The target was an AlpA family phage regulatory protein from Pseudomonadota.

Target sequence: MSETPHLISLNEACRLTSLSRTAINRWRDLGRFPKAVPMGDRRVAFIRAEVEEWIRDRIAAARGRAA

Starting binder sequence: NEEFEGYSEEEYEENMAKEVTPENFDKLANQITRFGRDDPRMARGKLYVMIEYLESEGQISPAEAAELRAKAEALIAEIEQ

Co-folded model of the target and the binder:
């Protein structure tokens, strides 16, 4: 019961990835960014651990041989 | 003197919220590695994200992207020593 996912806002995701909102939304449209968690209104959130894992995956994607 | 005026920790976070460009890449990369010494893998990932973004936008060529990746690896190698 002590494990609660850390939710971060789109603005926090921008700071974590070093990308603009435009860049993140482009990758969301391509299906290449962690899925957003709906907040019950117009806001969206992301799980911090999933965004961090995504960042680390970018290294493997660029190298192209982690297969 | 003039450098300090623009770069508090709060302004660092505001600058990282701005769009990365080929012109500001070096500055952002240095900040990422300076503040990422405790987690070089995460710092490397952030650099690769920025380079991939610039290339996908058409702002840099594939050859320029390769040059930036080599620069990124050099920066990370210094903090991994």
């Amino acid at each position: 019961m002590s494990e609660t996912p850390h939710l971060i806002s789109l603005n926090e995701a921008c700071r974590l990835t070093s990308l603009s909102r435009t860049a993140i939304n482009r990758w969301r449209d391509l299906g290449r960014f962690p899925k957003a968690v709906p907040m019950g209104d117009r806001r969206v959130a992301f799980i911090r651990a999933e965004v961090e894992e995504w960042i680390r995956d970018r290294i493997a994607a660029a190298r192209g041989r982690a297969a | 003197n003039e450098e300090f005026e623009g770069y508090s920790e709060e302004e660092y976070e505001e600058n990282m919220a701005k769009e990365v460009t080929p012109e500001n890449f070096d500055k952002l990369a240095n900040q990422i590695t300076r503040f990422g010494r405790d987690d070089p893998r995460m710092a490397r990932g952030k650099l690769y994200v920025m380079i991939e973004y610039l290339e996908s936008e058409g702002q840099i060529s594939p050859a320029e992207a390769a040059e930036l990746r080599a620069k990124a690896e050099a920066l990370i190698a210094e903090i991994e020593q």

All structures and outcomes were computed rather than measured, with effects on binding predicted by scoring modelled interfaces.

The first trial applied Y53R/E57Y to the starting design, the initial template. Both positions lay in the binder's third helix, where Tyr53 packed against the target's Leu19, Ala23 and Trp27, and Glu57 formed a salt bridge with target Arg26. The variant ranked far lower and could not be placed reliably on the target. Putting a charge on a nonpolar patch while removing an acid beside an arginine offered two plausible explanations.

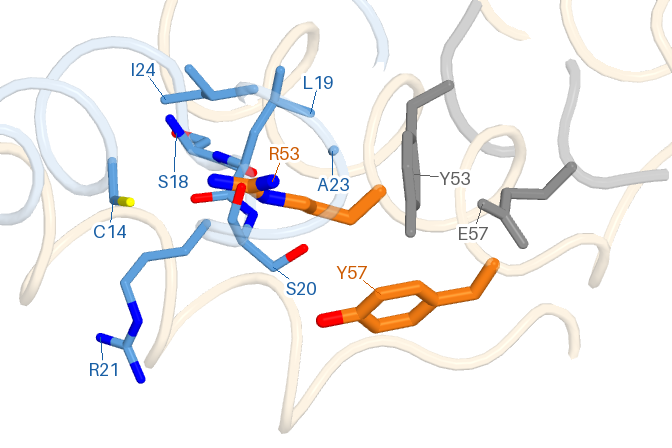
Y53R/E57Y overlaid on the template's pose near target Leu19 and Ala23, with old side chains in gray, new ones in orange and target residues in blue. In every panel, a dashed line is a polar contact in that particular model; the text goes by what most predictions agree on, which may be fewer bonds.

The second trial, R41N/V49N, altered the same helix. Binder Arg41 sat near the like-charged Arg56 of the target, while Val49 nestled among the target's Leu19, Trp27, Trp54 and Arg58. This pair also ranked far lower, with no dependable binding pose. Any relief of charge repulsion was probably outweighed by placing a polar amide in largely hydrophobic surroundings.

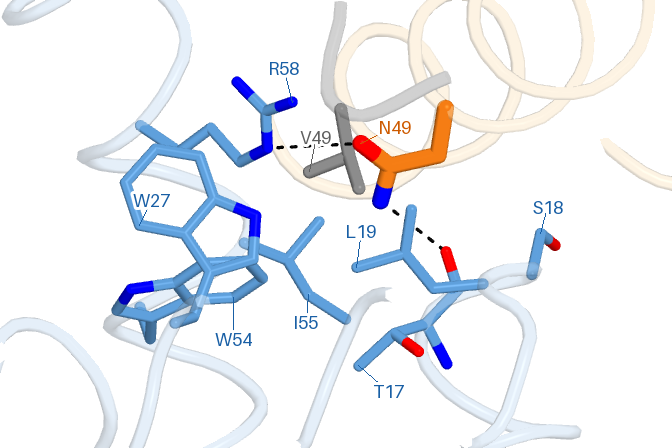
V49N among target Leu19, Trp27, Trp54 and Arg58.

In D39R/Y48E, binder Asp39 was a loop residue without a lasting target contact, and Tyr48 rested on the target's Ile59 and Ala62. The result ranked far below the template, and its position on the target was uncertain. Glutamate was presumably a poor replacement for a ring covering nonpolar side chains, although the charge reversal in the loop may have contributed.

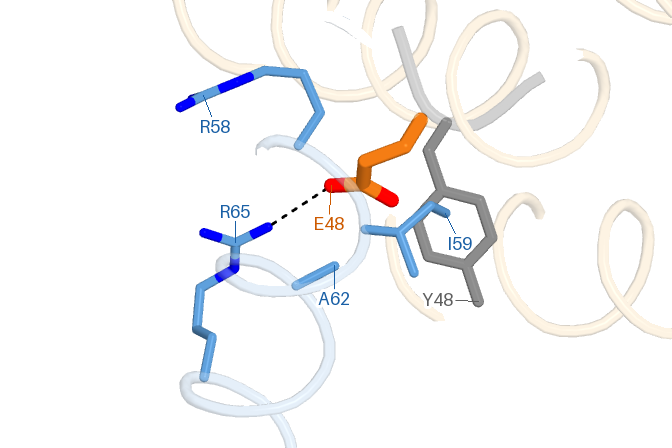
Y48E beside target Arg58, Ile59, Ala62 and Arg65.

Y48A/E57D shortened two binder side chains, the tyrosine over target Ile59 and Ala62 and the glutamate paired with target Arg26. The ranking dropped steeply, and no convincing complex emerged. Alanine would leave most of the ring's space empty, and aspartate might not reach the arginine despite keeping the charge.

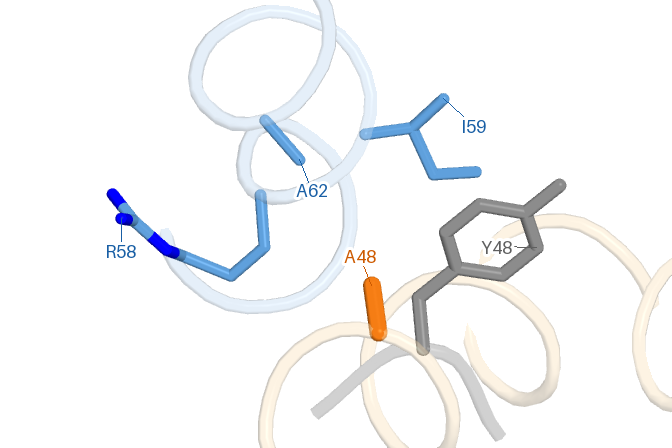
Y48A beside target Arg58, Ile59 and Ala62.

The fifth trial, E19R/E73R, reversed two peripheral charges on the binder. Glu19, in a loop, grazed the target's Ser20 and Thr22, and Glu73, in the fourth helix, brushed target Arg63. Light as these contacts were, the variant ranked far lower and lacked a reliable pose. Added positive charge was probably unwelcome against such an arginine-rich surface.

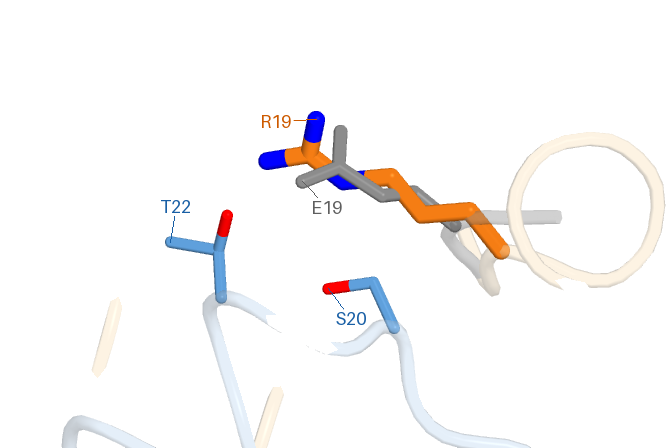
E19R near target Ser20 and Thr22.

R41I/K46E replaced the binder arginine near target Arg56 and the lysine lying against target Leu16. It ranked far lower, with the docking left unresolved. An acid at position 46 may have been ill suited to the backbone carbonyls around that leucine, but its effect could not be separated from that of the isoleucine.

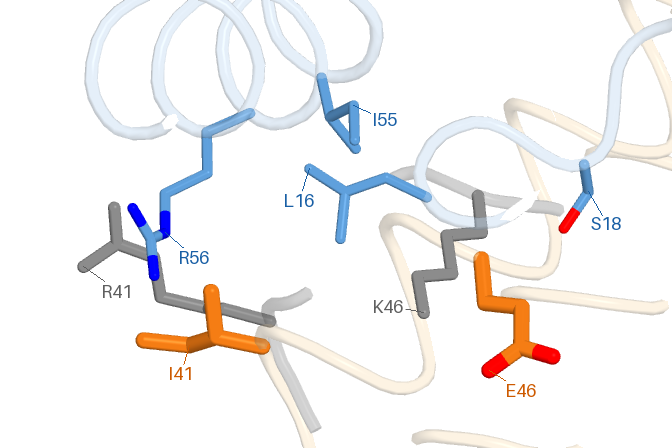
R41I/K46E overlaid on the template's pose, with target Leu16, Ser18, Ile55 and Arg56.

The mutations I32V/M50H affected two binder residues that both packed against target Ser18, from the second and third helices respectively. Again the variant fell far down the ranking and gave no trustworthy pose. A shorter branch and a rigid, polar ring may together have spoiled the fit around this target loop.

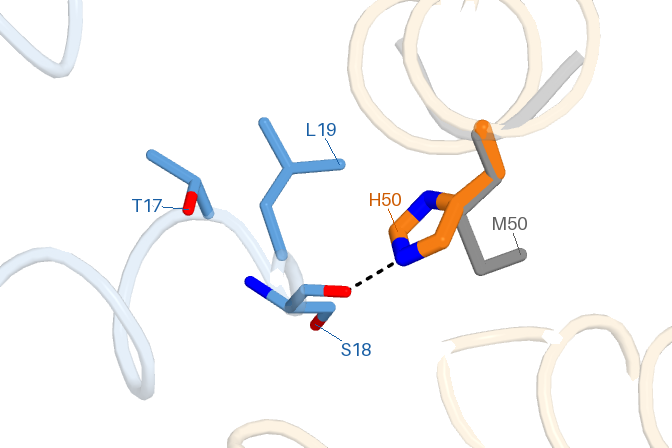
M50H beside target Thr17, Ser18 and Leu19.

The eighth trial combined D39Q/E52K/Y53F. Binder Asp39 had no steady partner, Glu52 lay against target Trp27 and paired with target Arg58, and Tyr53 covered the patch around target Leu19. The combination ranked far lower, and no arrangement was predicted with confidence. Turning a salt bridge into a repulsion was the likeliest cause, leaving open whether the tyrosine hydroxyl mattered.

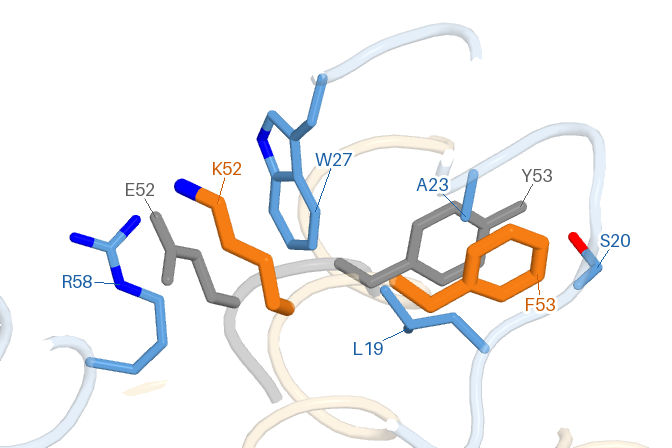
E52K and Y53F overlaid on the template's pose, with target Leu19, Ala23, Trp27 and Arg58.

V49H/E57Q changed the binder valine lodged by target Leu19 and Trp54, along with the acid facing target Arg26. Its rank was far beneath the template's, and it found no settled position. Histidine was probably too bulky and polar for the valine's site, while glutamine could not sustain a salt bridge.

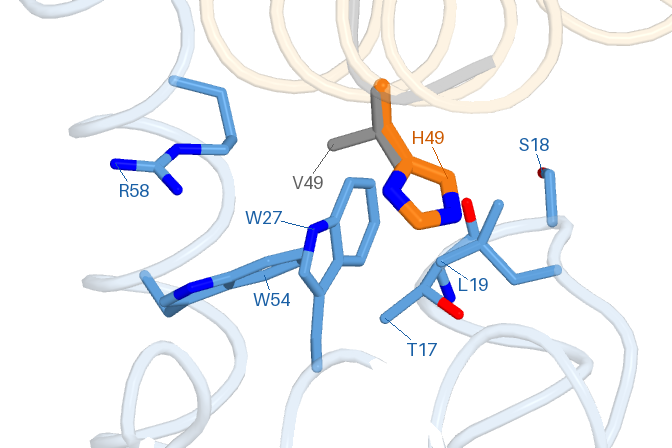
V49H overlaid on the template's pose among target Leu19, Trp27, Trp54 and Arg58.

S56T/E57Q paired the same loss of charge opposite target Arg26 with a change at binder Ser56, which had no consistent target contact. This variant ranked lower, though less severely, and kept a pose. Thr56 only skimmed target Arg32, and Gln57 scarcely reached target Arg26. The lost salt bridge probably explained the decline, and the milder outcome implicated histidine in the preceding collapse.

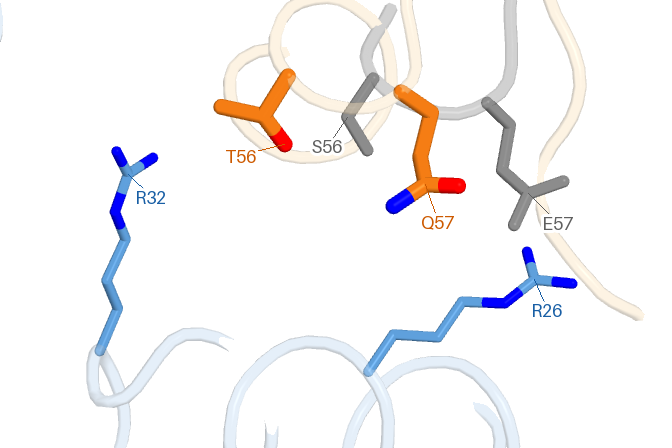
S56T/E57Q facing target Arg26 and Arg32.

The eleventh trial, R41M/K46E/Y53W, revisited the binder residues next to target Arg56, Leu16 and Trp27, respectively. It ranked far lower and yielded no credible pose. Tryptophan may have overfilled the tyrosine's site, but K46E had already appeared in a similarly poor variant, so the cause remained ambiguous.

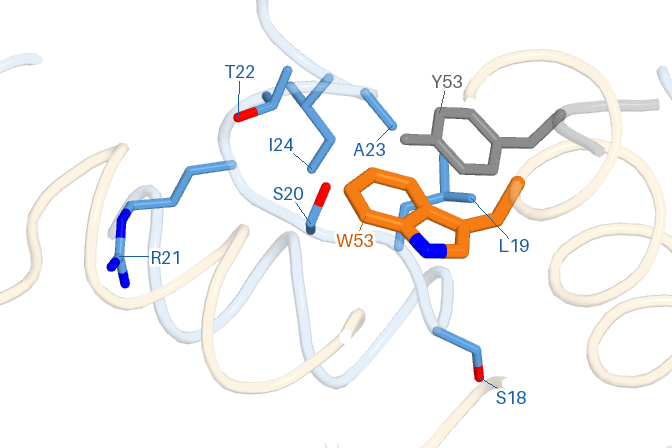
Y53W overlaid on the template's pose near target Leu19, Ser20 and Ala23.

In R44W/Y53L, binder Arg44 had leaned on target Ile59 close to the like-charged Arg63, and Tyr53 had covered target Leu19, Ala23 and Trp27. A much lower ranking followed, without a well-defined complex. Both replacements were hydrophobic, which suggested that shape mattered as well: leucine lacked the flat ring of tyrosine, and tryptophan lacked the flexibility of arginine.

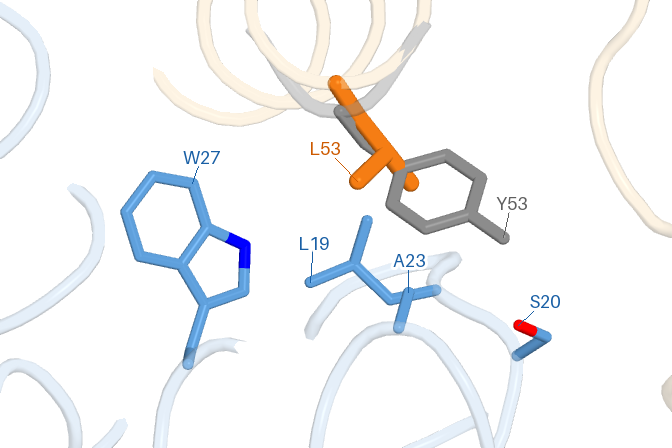
Y53L beside target Leu19, Ala23 and Trp27.

Y7A/L28R changed residues in the binder's first and second helices, neither of which touched the target consistently. The variant ranked higher and became the template. Ala7 remained out of contact, whereas Arg28 donated a hydrogen bond to the backbone of target Ser18, and binder Glu19 gained one to target Ser20. Firmer anchoring of this target loop was the likely benefit, although neither mutation was tested alone.

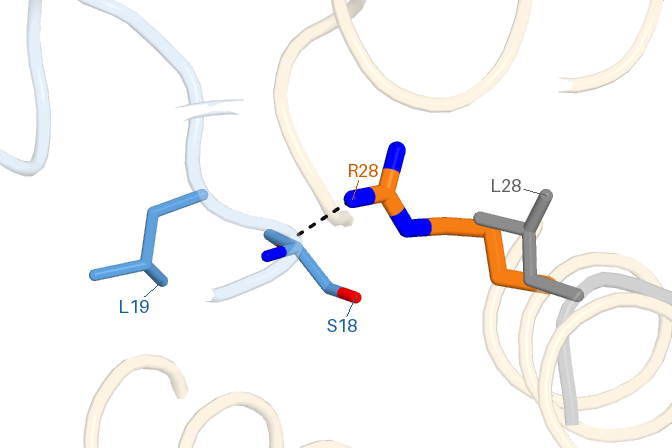
L28R near target Ser18 and Leu19.

R41E/K46R was made on this new template, in which binder Arg41 pressed against target Arg56 and Lys46 only lightly touched the target's Arg15 to Ser18 and Ile55. The pair ranked higher and was carried forward. Glu41 merely grazed target Ile59, while Arg46 packed on target Leu16 and hydrogen bonded to its backbone. Both the removed repulsion and the new bond could have helped. Since earlier variants with neutral residues at position 41 had fared badly, removing that arginine was evidently no guarantee of improvement.

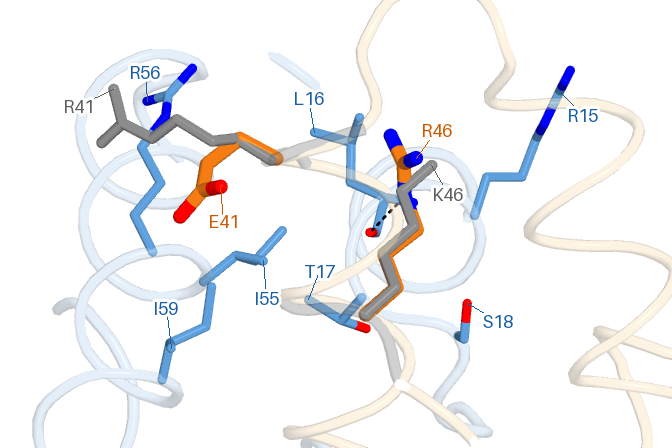
R41E/K46R with target Leu16, Ser18, Arg56 and Ile59.

The fifteenth trial introduced E41F/Y53R. Binder Glu41 barely met target Ile59, and Tyr53 now supplemented its usual packing with a hydrogen bond to target Arg26. The variant ranked far lower. Phe41 packed on the target's Arg56 and Ile59, but Arg53 kept only Ala23 of its former packing partners and brought its charge near Arg26. Binder Tyr12 and Arg46 gained contacts around target Ser18, while Met42, Val49 and Met50 each lost packing. The additions apparently could not compensate for the disturbed center of the interface.

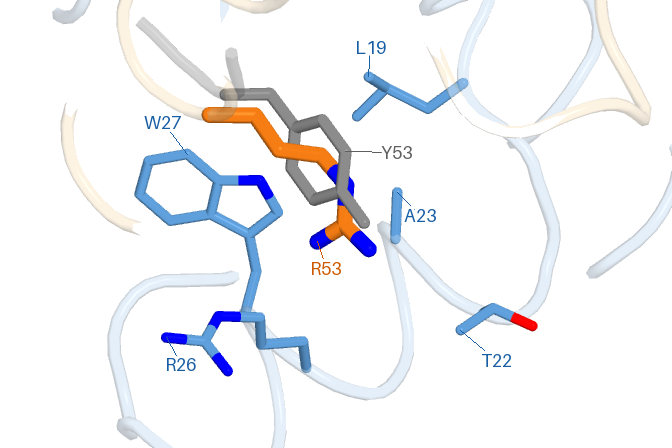
Y53R among target Leu19, Ala23, Arg26 and Trp27.

N1S/K18G/S56D involved the binder's terminal Asn1, which made no steady contact, the loop residue Lys18, which brushed target Ser20, and Ser56, which lay at the fringe of target Trp27 and Arg32. This design ranked higher and replaced the template. Ser1 and Gly18 added no contacts, but Asp56 formed a hydrogen bond with target Trp27 and a salt bridge with target Arg32. Its carboxylate, offering a charge that serine and threonine lacked, was the most plausible source of the gain, though it was not isolated.

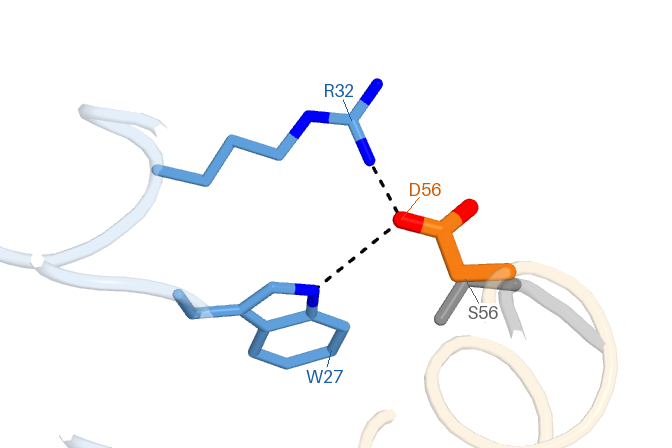
S56D facing target Trp27 and Arg32.

E41F/V49Y placed aromatic rings at binder Glu41, on the edge of target Ile59, and at Val49, now enclosed by target Leu19, Trp54, Ile55 and Arg58. It ranked far lower, and the prediction gave no secure pose. Phe41 had been compatible with a pose before, so crowding by tyrosine was the stronger suspect. Together with the asparagine and histidine variants, this suggested a site suited to a small nonpolar residue.

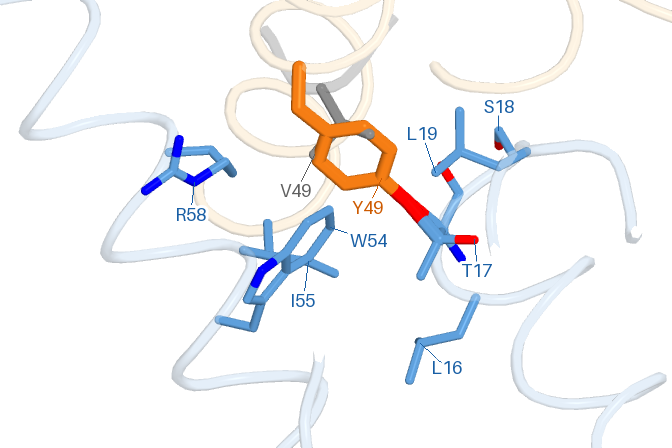
V49Y among target Leu19, Trp54, Ile55 and Arg58.

In E13R/Y48W, Glu13 of the binder's first helix had just touched target Arg15, and Tyr48 had lain on target Ile59 and Ala62. The ranking fell sharply. Trp48 retained those partners, but Arg13 packed against the like-charged Arg15. Target Arg63 also lost both its proximity to binder Arg44 and the salt bridge it made with binder Glu73 in the template. The new repulsion and the broken ion pair were probable causes, the latter perhaps reflecting the larger ring.

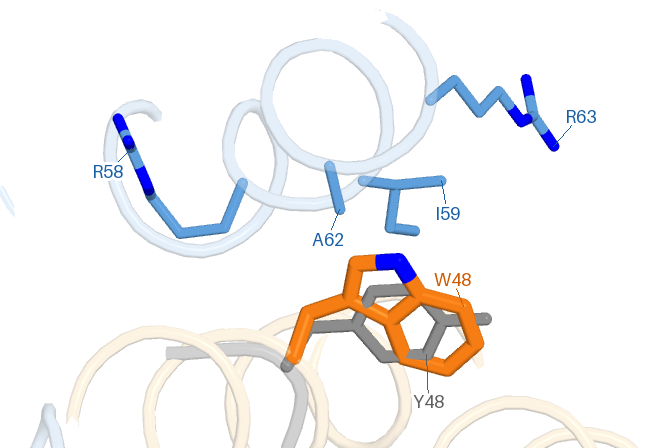
Y48W beside target Ile59, Ala62 and Arg63.

E19V/E73Y removed the binder acids that hydrogen bonded to target Ser20 and paired with target Arg63. The variant ranked far lower than the template. Val19 packed on target Thr22, Tyr73 made no lasting contact, and binder Asp56 lost its bond to target Trp27. Elsewhere, binder Glu41 and Glu55 gained salt bridges to target Arg56 and Arg65, Tyr48 met target Arg58, and Arg44 no longer lay near target Arg63. With such mixed changes, the contacts did not fully explain the large decline.

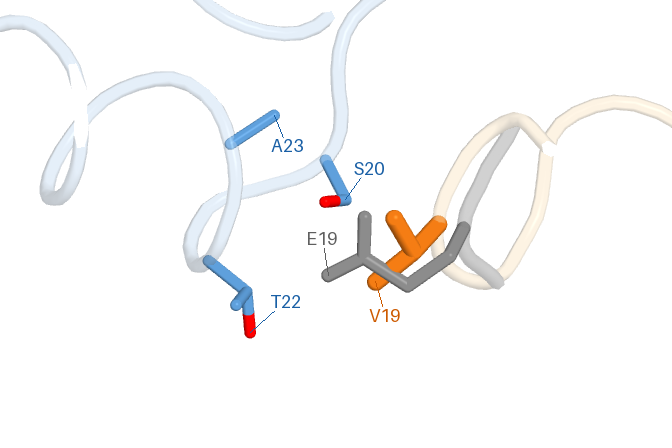
E19V near target Ser20, Thr22 and Ala23.

The best design overall was therefore that of the sixteenth trial, carrying N1S/Y7A/K18G/L28R/R41E/K46R/S56D. It ranked far higher than the starting design, and its interface was predicted with confidence.

Final binder sequence: SEEFEGASEEEYEENMAGEVTPENFDKRANQITRFGRDDPEMARGRLYVMIEYLEDEGQISPAEAAELRAKAEALIAEIEQ

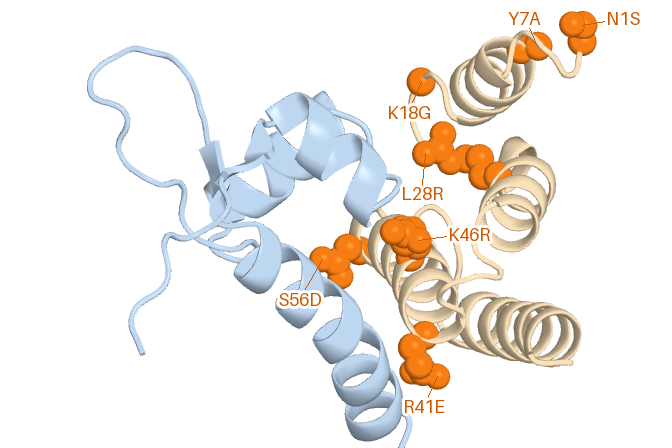
The final complex, with the target in pale blue, the binder in pale orange and side chains differing from the start as orange spheres.

Taken together, the predictions favored a binder whose third helix carried a closely fitted nonpolar core. This comprised a small hydrophobic Val49 among target Leu19, Trp54, Ile55 and Arg58, Tyr53 over target Leu19, Ala23 and Trp27, and Tyr48 on target Ile59 and Ala62. Binder Met42 added packing on target Ile55 and Arg56, as Met16 and Met50 did on target Ser18.

Around this core, the predictions favored acids facing the target's arginines, with binder Glu52, Asp56, Glu57 and Glu73 meeting Arg58, Arg32, Arg26 and Arg63, respectively. Arginine was favored at binder positions 28 and 46, where it could donate hydrogen bonds to the backbone of target Ser18 and Leu16, while binder Glu19 engaged target Ser20. The changes to avoid were polar or bulky residues at position 49, replacement of either core tyrosine, loss of the paired acids, and new positive charge beside target arginines. Because mutations were always tested in combination, these preferences remained inferences about individual positions.